The target is nicotinamide-nucleotide amidohydrolase PncC from Rhodobacterales.

Target sequence: MTALLAPRILERAKAQGKTVTCAESCTGGMVAAALTDIAGSSAIFERGFVTYSNTAKQDMLGVLPDTLQTFGAVSEEVAREMANGARQAAKSDIAVAISGIAGPGGSEHKPEGRVCFALATAQGTHTETIEFGALGRAQVRNKAKDHALSLILSAL

Starting binder, a 66-residue minibinder: MEIIVFFKDRPAILTFDNPDEFKKKDGKYMIRYKGKTYFLYGEAEAIEEEDDYIIFLDIKDLKVVN

In silico complex, binder last:
Amino acid sequence: MTALLAPRILERAKAQGKTVTCAESCTGGMVAAALTDIAGSSAIFERGFVTYSNTAKQDMLGVLPDTLQTFGAVSEEVAREMANGARQAAKSDIAVAISGIAGPGGSEHKPEGRVCFALATAQGTHTETIEFGALGRAQVRNKAKDHALSLILSAL
Amino acid sequence: MEIIVFFKDRPAILTFDNPDEFKKKDGKYMIRYKGKTYFLYGEAEAIEEEDDYIIFLDIKDLKVVN
């Protein structure tokens, strides 16, 4: 899937003069790696953020302590703040955020395979939750990466 | 096989994971998925990568029939 999505993201973002960033938690840098694997990607992707802890989400992206306390890290509310923070910090046109539970097992009283996403653009920020299920850590991370790339492309 | 549909005029994504049926009929694409039939309309760029993925870009409309 990455081999189909990433080249199209590059092509369309370049044609529109737009830039992209990402705020990753459970994907651990896989979205950034997928984007940068395409030659010429520096035209549209300058930086991404890996916020693998709640402290990193706060420090790097300005996620509010109250949001983390109220909704937990794996929530649309936190994903929204991650995407907005990344878009502002990177000064990008498009930001995708990913916060989820790859496994093994659940977290924060939430099931394994729940991943929350946000897509921030000039038009606003949209969020969603996908229940990938207990597919195993590697597959949940890979499907989350592919969905994040799909979200970016949908904004182009 | 996974089919992903992107729309021309809206930021929507539809994903069909292992659809029951996928075929081209009368210049239109038909997908059967979880008890529903979906028809994809308009100019569409289909990108196939092996037998695992089909991506439709710039779909104008989608109709669902029970």

Every structure and every verdict here comes from computational prediction, not from measurement.

## Round 1: I13→T

The first mutation puts a small polar side chain in place of I13, on the binder's second strand. The parent sequence, meaning the best design so far, has no reliable placement on the target, so I13 has no contacts to assign. In terms of predicted binding, I13→T makes the binder inferior to the parent. The mutant cannot be placed reliably either, which leaves the result unexplained. I13 stays.

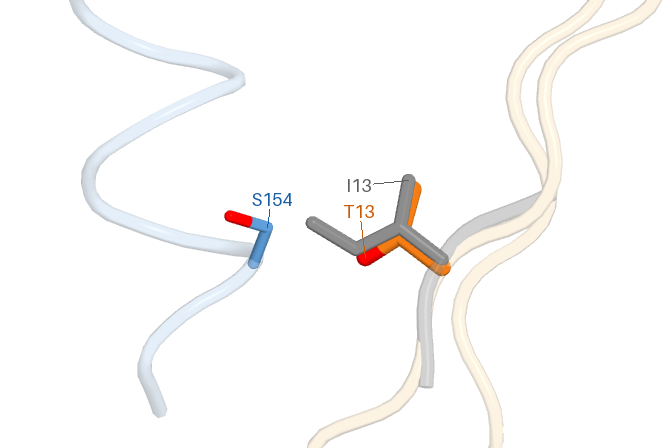
I13→T near target S154, with the old binder overlaid on the new pose (old side chain gray, new one orange, target residues blue). In every panel, a dashed line is a polar contact in that particular model; the text follows the consensus of the predictions, so the two can differ.

## Round 2: E45→Y

Binder E45, on strand 6 and also without assignable contacts, trades its charge for an aromatic ring. Under E45→Y, the computed affinity moves downward. There is still no trustworthy pose from which to infer a cause, and the starting design remains the parent.

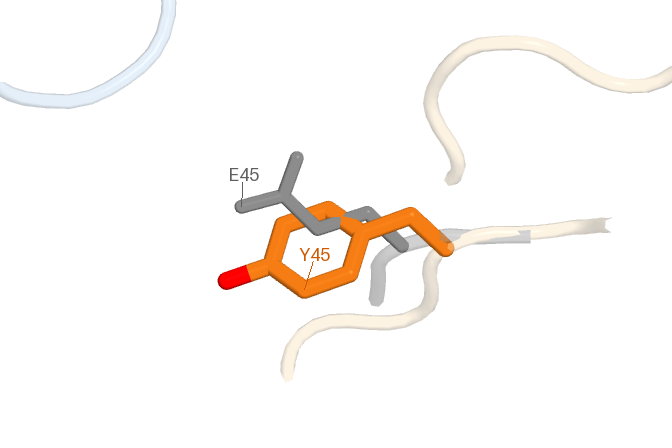
E45→Y, with the old binder overlaid on the new pose and no target residue near enough to draw.

## Round 3: I47→D

Further along strand 6, hydrophobic I47, whose partners are likewise undefined, becomes a short acidic residue. The short version for I47→D: much better predicted binding.

The binder now settles into a defined pose, with D47 against target L4. That contact alone hardly explains so large a gain. An acid may suit the neighborhood of target R8, or losing the isoleucine may disfavor competing poses. I47→D is carried forward.

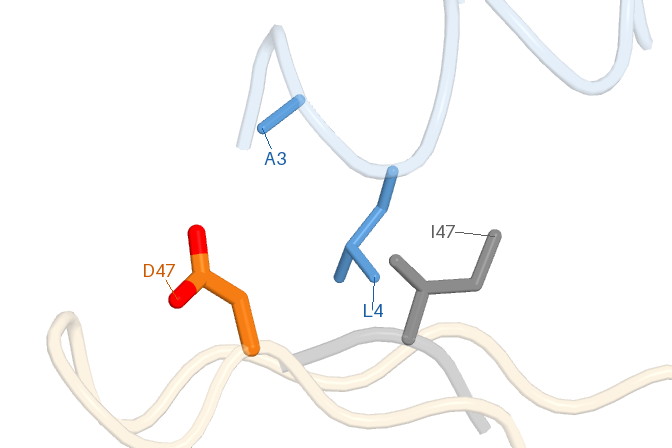
I47→D beside target A3 and L4, with the old binder overlaid on the new pose.

## Round 4: E2→F

On strand 1, binder E2 rests against target M1 and lies close to target D146, another negative charge. As far as modelled binding goes, E2→F leaves the binder on par with the parent sequence. F2 keeps the contact with target M1 and removes the like-charge pairing, which suggests that this repulsion costs little. The parent keeps E2.

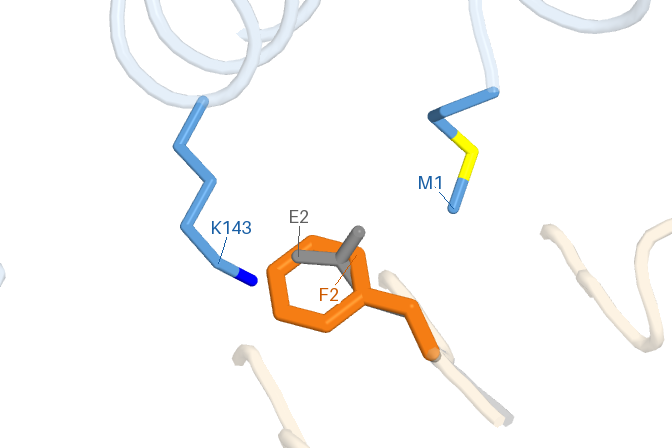
E2→F with target M1 and K143.

## Round 5: E45→F

In the current pose, binder E45 lies against target L4 and forms a salt bridge with target R8. Under E45→F, the predicted affinity stays about where it is. The ring gives up both interactions and leans on target R8 instead. Aromatic rings pair well with arginine, so the new contact may offset the losses. The mutation is not adopted.

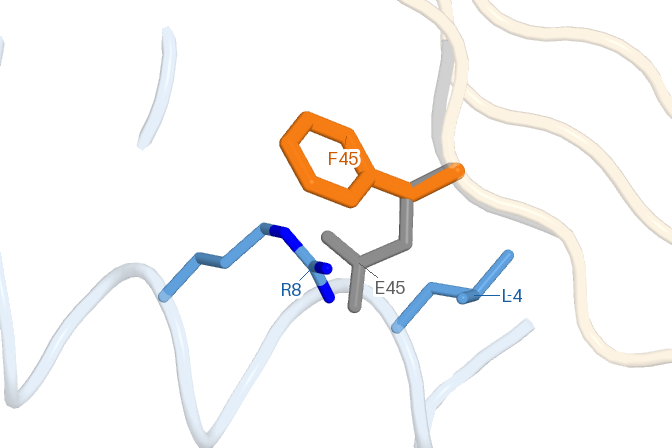
E45→F with target L4 and R8.

## Round 6: F56→Q

Binder F56, on strand 7, sits against R8, R12 and L153 of the target's helices. The short version for F56→Q: binding is expected to be worse.

Q56 makes a hydrogen bond to target R12 but loses the ring's packing. Elsewhere, binder D47 leaves target L4 for a salt bridge with target R8, and binder E49 picks up that leucine. The new interactions apparently cannot replace a broad nonpolar face lying across two arginines and a leucine. F56 stays.

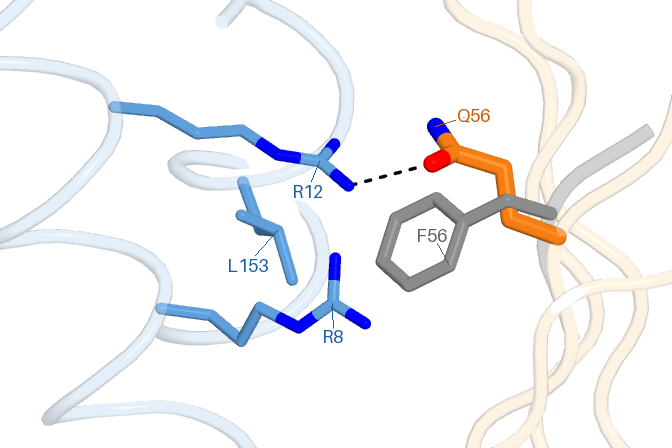
F56→Q with target R8, R12 and L153.

## Round 7: A12→H

Binder A12, on strand 2, only grazes target S154. In terms of binding the target, A12→H is predicted to leave the binder level with the parent. H12 finds no lasting partner, although neighboring binder P11 now presses against target S154. Position 12 probably offers a side chain little to reach, and the alanine is retained.

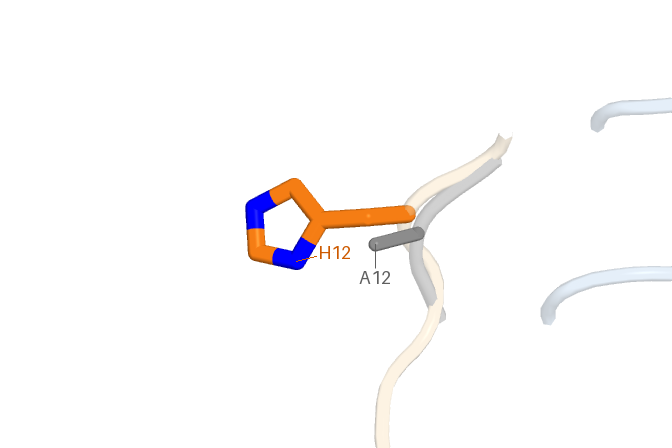
A12→H, with no target residue close enough to show.

## Round 8: F6→L + I13→V + I54→L

Binder F6, on strand 1, nestles among target L5, S150, L153 and S154. Binder I13 brushes target H147, S150, L151 and S154, while I54, on strand 7, contacts target M1 and L4. Under F6→L + I13→V + I54→L, the modelled affinity falls.

L6 holds only target L153 and S154, V13 sits against target H147, S150 and L151, and L54 has no stable contact. Binder D52 also loses its hydrogen bond and packing with target M1, and F56 loses target R12. In exchange, binder P11, Y53 and I55 gain target S154, M1 and L4, respectively. Poorer packing at positions 6 and 54 is a plausible cause, but the three mutations cannot be separated. None is kept.

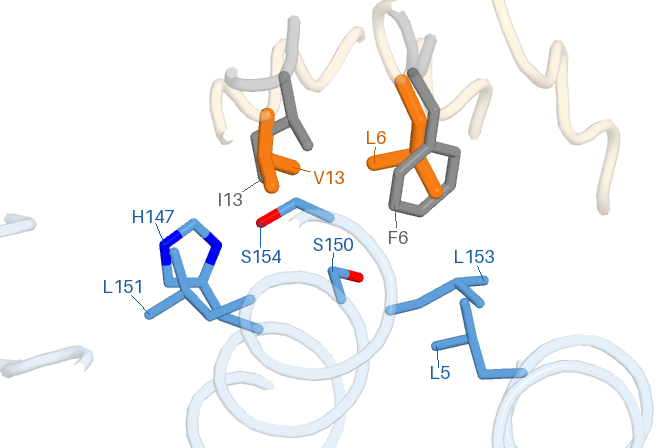
F6→L + I13→V with target L5, H147, S150, L151, L153 and S154.

## Round 9: I13→F

Binder I13, in only glancing contact with target H147, S150, L151 and S154, becomes an aromatic residue. The short version for I13→F: better binding is predicted.

F13 packs properly against those same residues, which lie on successive turns of a target helix. The larger ring probably fills space that isoleucine leaves open, outweighing a lost contact between binder I4 and target S150. The parent sequence now carries I13→F + I47→D.

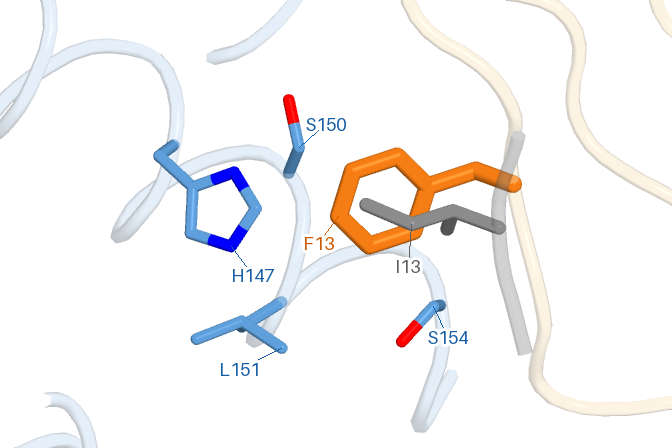
I13→F with target H147, S150, L151 and S154.

## Round 10: F13→H + D17→Y + F56→Q

Binder F13 covers the patch around target L151, and F56 lies across target R8, R12 and L153. Binder D17, on strand 2, forms a salt bridge with target K143. For predicted binding, F13→H + D17→Y + F56→Q makes the binder far inferior to the parent.

No dependable pose remains. Making two packing residues more polar while removing a charge pair plausibly takes away too much at once. F56→Q is unfavorable alone in round 6, but each mutation's share here is unknown. All three are dropped.

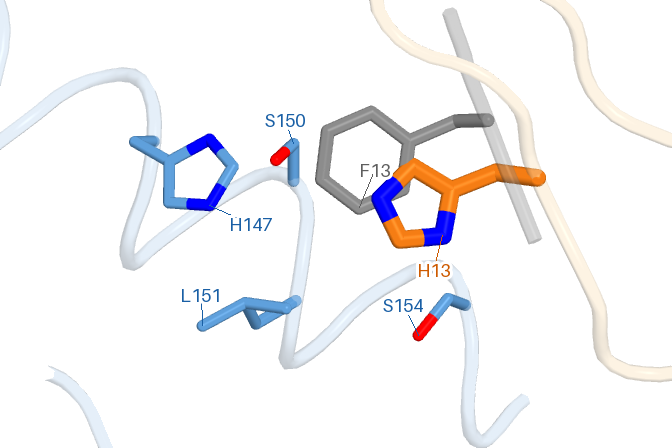
F13→H with target H147, S150, L151 and S154.

## Round 11: E2→L + I3→A + E45→P

Binder E2 contacts target M1 near target D146, I3 just skims that methionine, and E45 engages target L4 and R8. Under E2→L + I3→A + E45→P, the computed affinity drops sharply.

L2 still reaches target M1, but binder A3 and P45 have no persistent contacts, and D47 comes away from target L4. Proline removes the salt bridge with no ring face to offer the arginine, and its missing backbone NH may disturb the strand. That makes it a reasonable suspect, though shrinking I3 could also matter. The parent is unchanged.

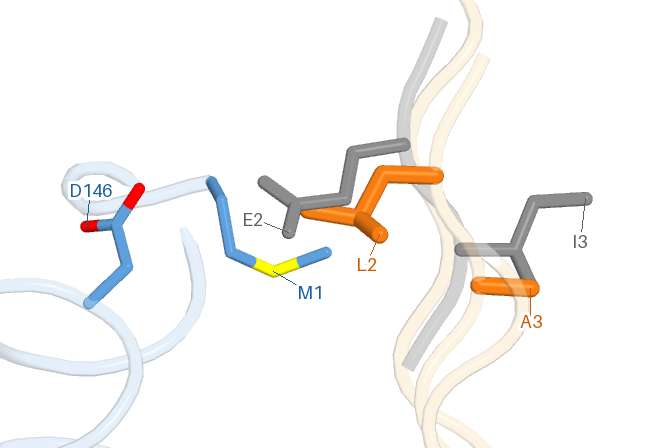
E2→L + I3→A with target M1 and D146.

## Round 12: F6→Q

Binder F6, seated among target L5, S150, L153 and S154, becomes a flexible polar residue. The short version for F6→Q: much worse binding is expected.

Q6 hydrogen bonds to the backbone of target S150 and still touches target L153, while binder I4 picks up target L5. As at position 56, a hydrogen bond seems poor compensation for a ring buried against leucines. F6 stays.

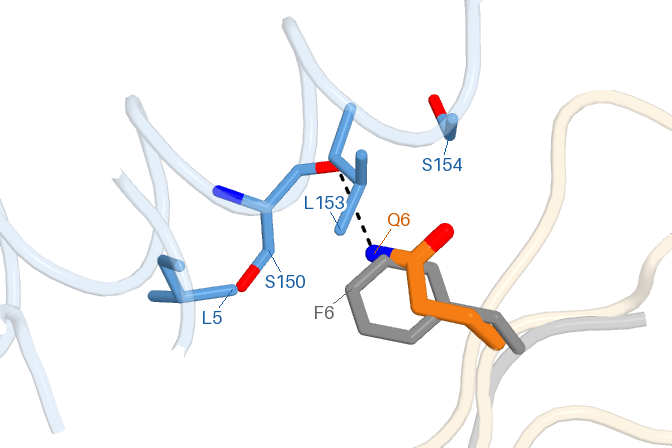
F6→Q with target L5, S150, L153 and S154.

## Round 13: A46→S

Binder A46, on strand 6, makes only faint contact with target L4. In modelled binding, A46→S puts the binder on an equal footing with the parent sequence. S46 touches that leucine just as lightly, and binder D47 loses its own contact with it. The added hydroxyl appears too peripheral to matter, and the mutation is not kept.

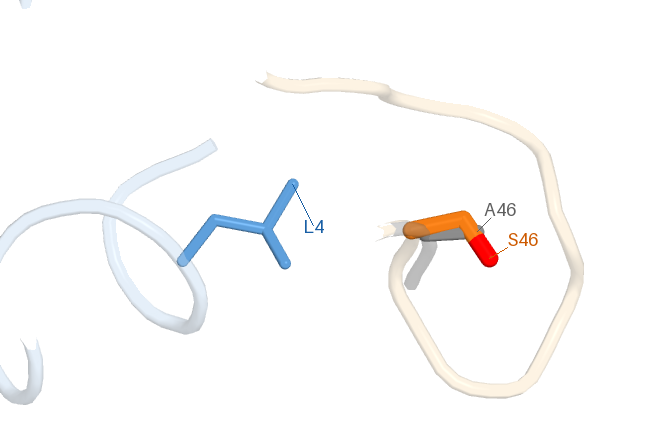
A46→S with target L4.

## Round 14: K34→D

This mutation reverses the charge of binder K34, a loop residue with no regular partner on the target. Under K34→D, the predicted affinity is essentially unmoved. D34 finds no partner either, so charge at this spot probably has little bearing on the interface. K34 remains.

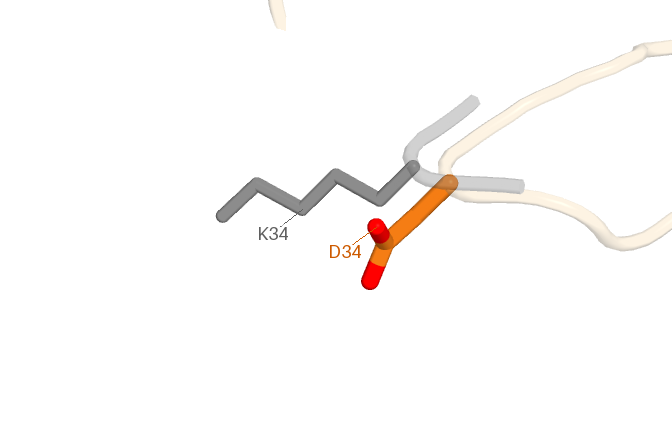
K34→D, with no target residue within drawing range.

## Round 15: E2→G + F13→Q + E45→W

Binder E2 touches target M1, F13 spans target H147, S150, L151 and S154, and E45 meets target L4 and R8. The short version for E2→G + F13→Q + E45→W: far weaker computed binding.

The binder can no longer be placed with confidence. Losing the F13 ring is a plausible cause, since every variant with a polar residue there fares worse. However, glycine can loosen a strand and tryptophan adds considerable bulk, so the blame cannot be assigned. The set is discarded.

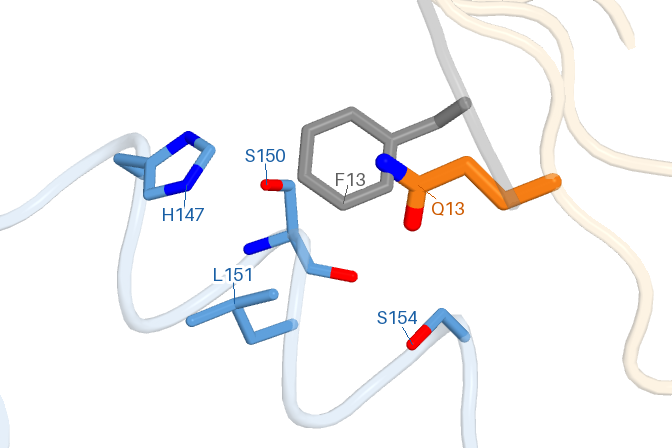
F13→Q with target H147, S150, L151 and S154.

## Round 16: F6→W

Here the ring of binder F6, which contacts target L5, S150, L153 and S154, gives way to a larger indole. In terms of binding the target, F6→W is predicted to make the binder far inferior to the parent.

The model yields no reliable pose, possibly because tryptophan is too big for the site. Taken with glutamine in round 12 and, less directly, leucine in round 8, this suggests a need for both nonpolar character and phenylalanine's shape. F6 is retained.

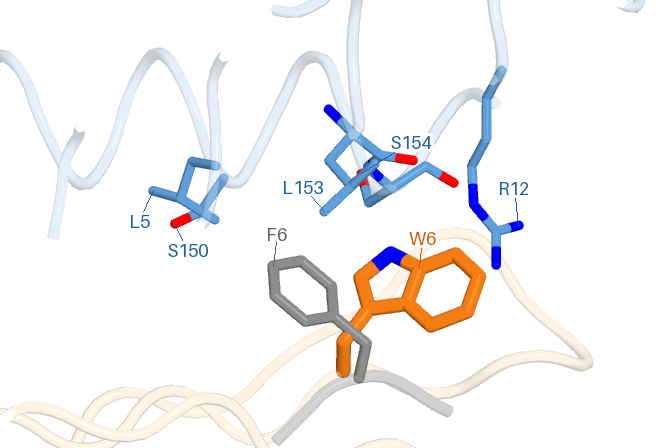
F6→W with target L5, R12, S150, L153 and S154.

## Round 17: I4→V + R10→I + P11→V

Binder I4, on strand 1, contacts target M1. In the loop after that strand, R10 has no steady partner and P11 lightly brushes target S154. Under I4→V + R10→I + P11→V, the predicted affinity moves upward.

V4 keeps target M1, I10 grazes target S154, and V11 packs against target S154 and A155. Binder D47 trades target L4 for a salt bridge with target R8, while binder E49 gains target L4 and I54 gains target M1. The benefit may come from extra nonpolar coverage at the end of the helix together with the new charge pair, but no single mutation can take the credit. All three are carried forward.

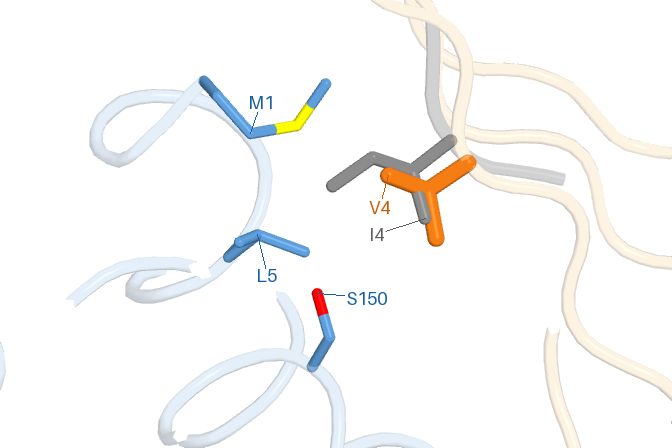
I4→V with target M1, L5 and S150.

## The resulting design

The best design overall is the one from round 17. It carries I4→V + R10→I + P11→V + I13→F + I47→D, has a confidently modelled interface, and is predicted to bind far better than the start.

Final sequence: MEIVVFFKDIVAFLTFDNPDEFKKKDGKYMIRYKGKTYFLYGEAEADEEEDDYIIFLDIKDLKVVN

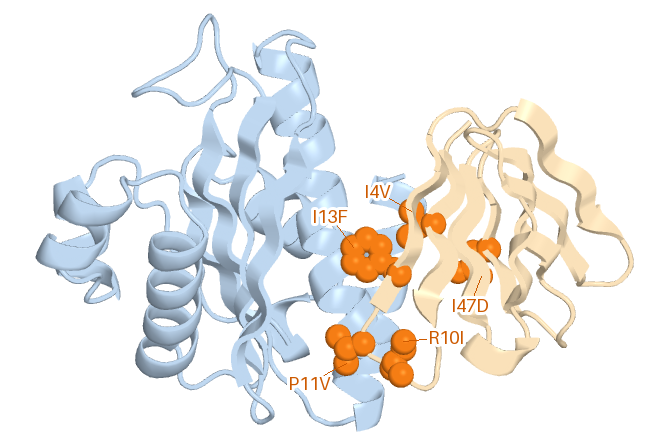
The whole final complex, with the target pale blue, the binder pale orange and side chains that differ from the start as orange spheres.

## What this target wants

The predictions favor binder strands that lay three phenylalanines against the target's helices. F6 sits among target L5, S150, L153 and S154, F13 covers target H147, S150, L151 and S154, and F56 lies across target R8, R12 and L153. Smaller nonpolar residues extend this patch in the best design: V4 on target M1, I54 on target M1, L4 and R8, and V11 on target S154 and A155.

Around that core, the favored design sets acids opposite the target's basic residues. Binder D47 pairs with target R8, E45 with target R8 and R12, and D17 with target K143. In addition, binder D52 hydrogen bonds to the backbone of target M1, and E49 rests on target L4. Aspartate in place of isoleucine at 47 has the strongest support, whereas position 45 also tolerates phenylalanine. The single mutations tried at binder positions 2, 12, 34 and 46 make little difference.

The predictions argue against polar replacements at binder positions 6, 13 and 56, even where they add a hydrogen bond, and against tryptophan at 6. Leucine at 6 or 54, and proline or glycine in the contacting strands, also deserve caution, although that evidence comes only from combined mutations.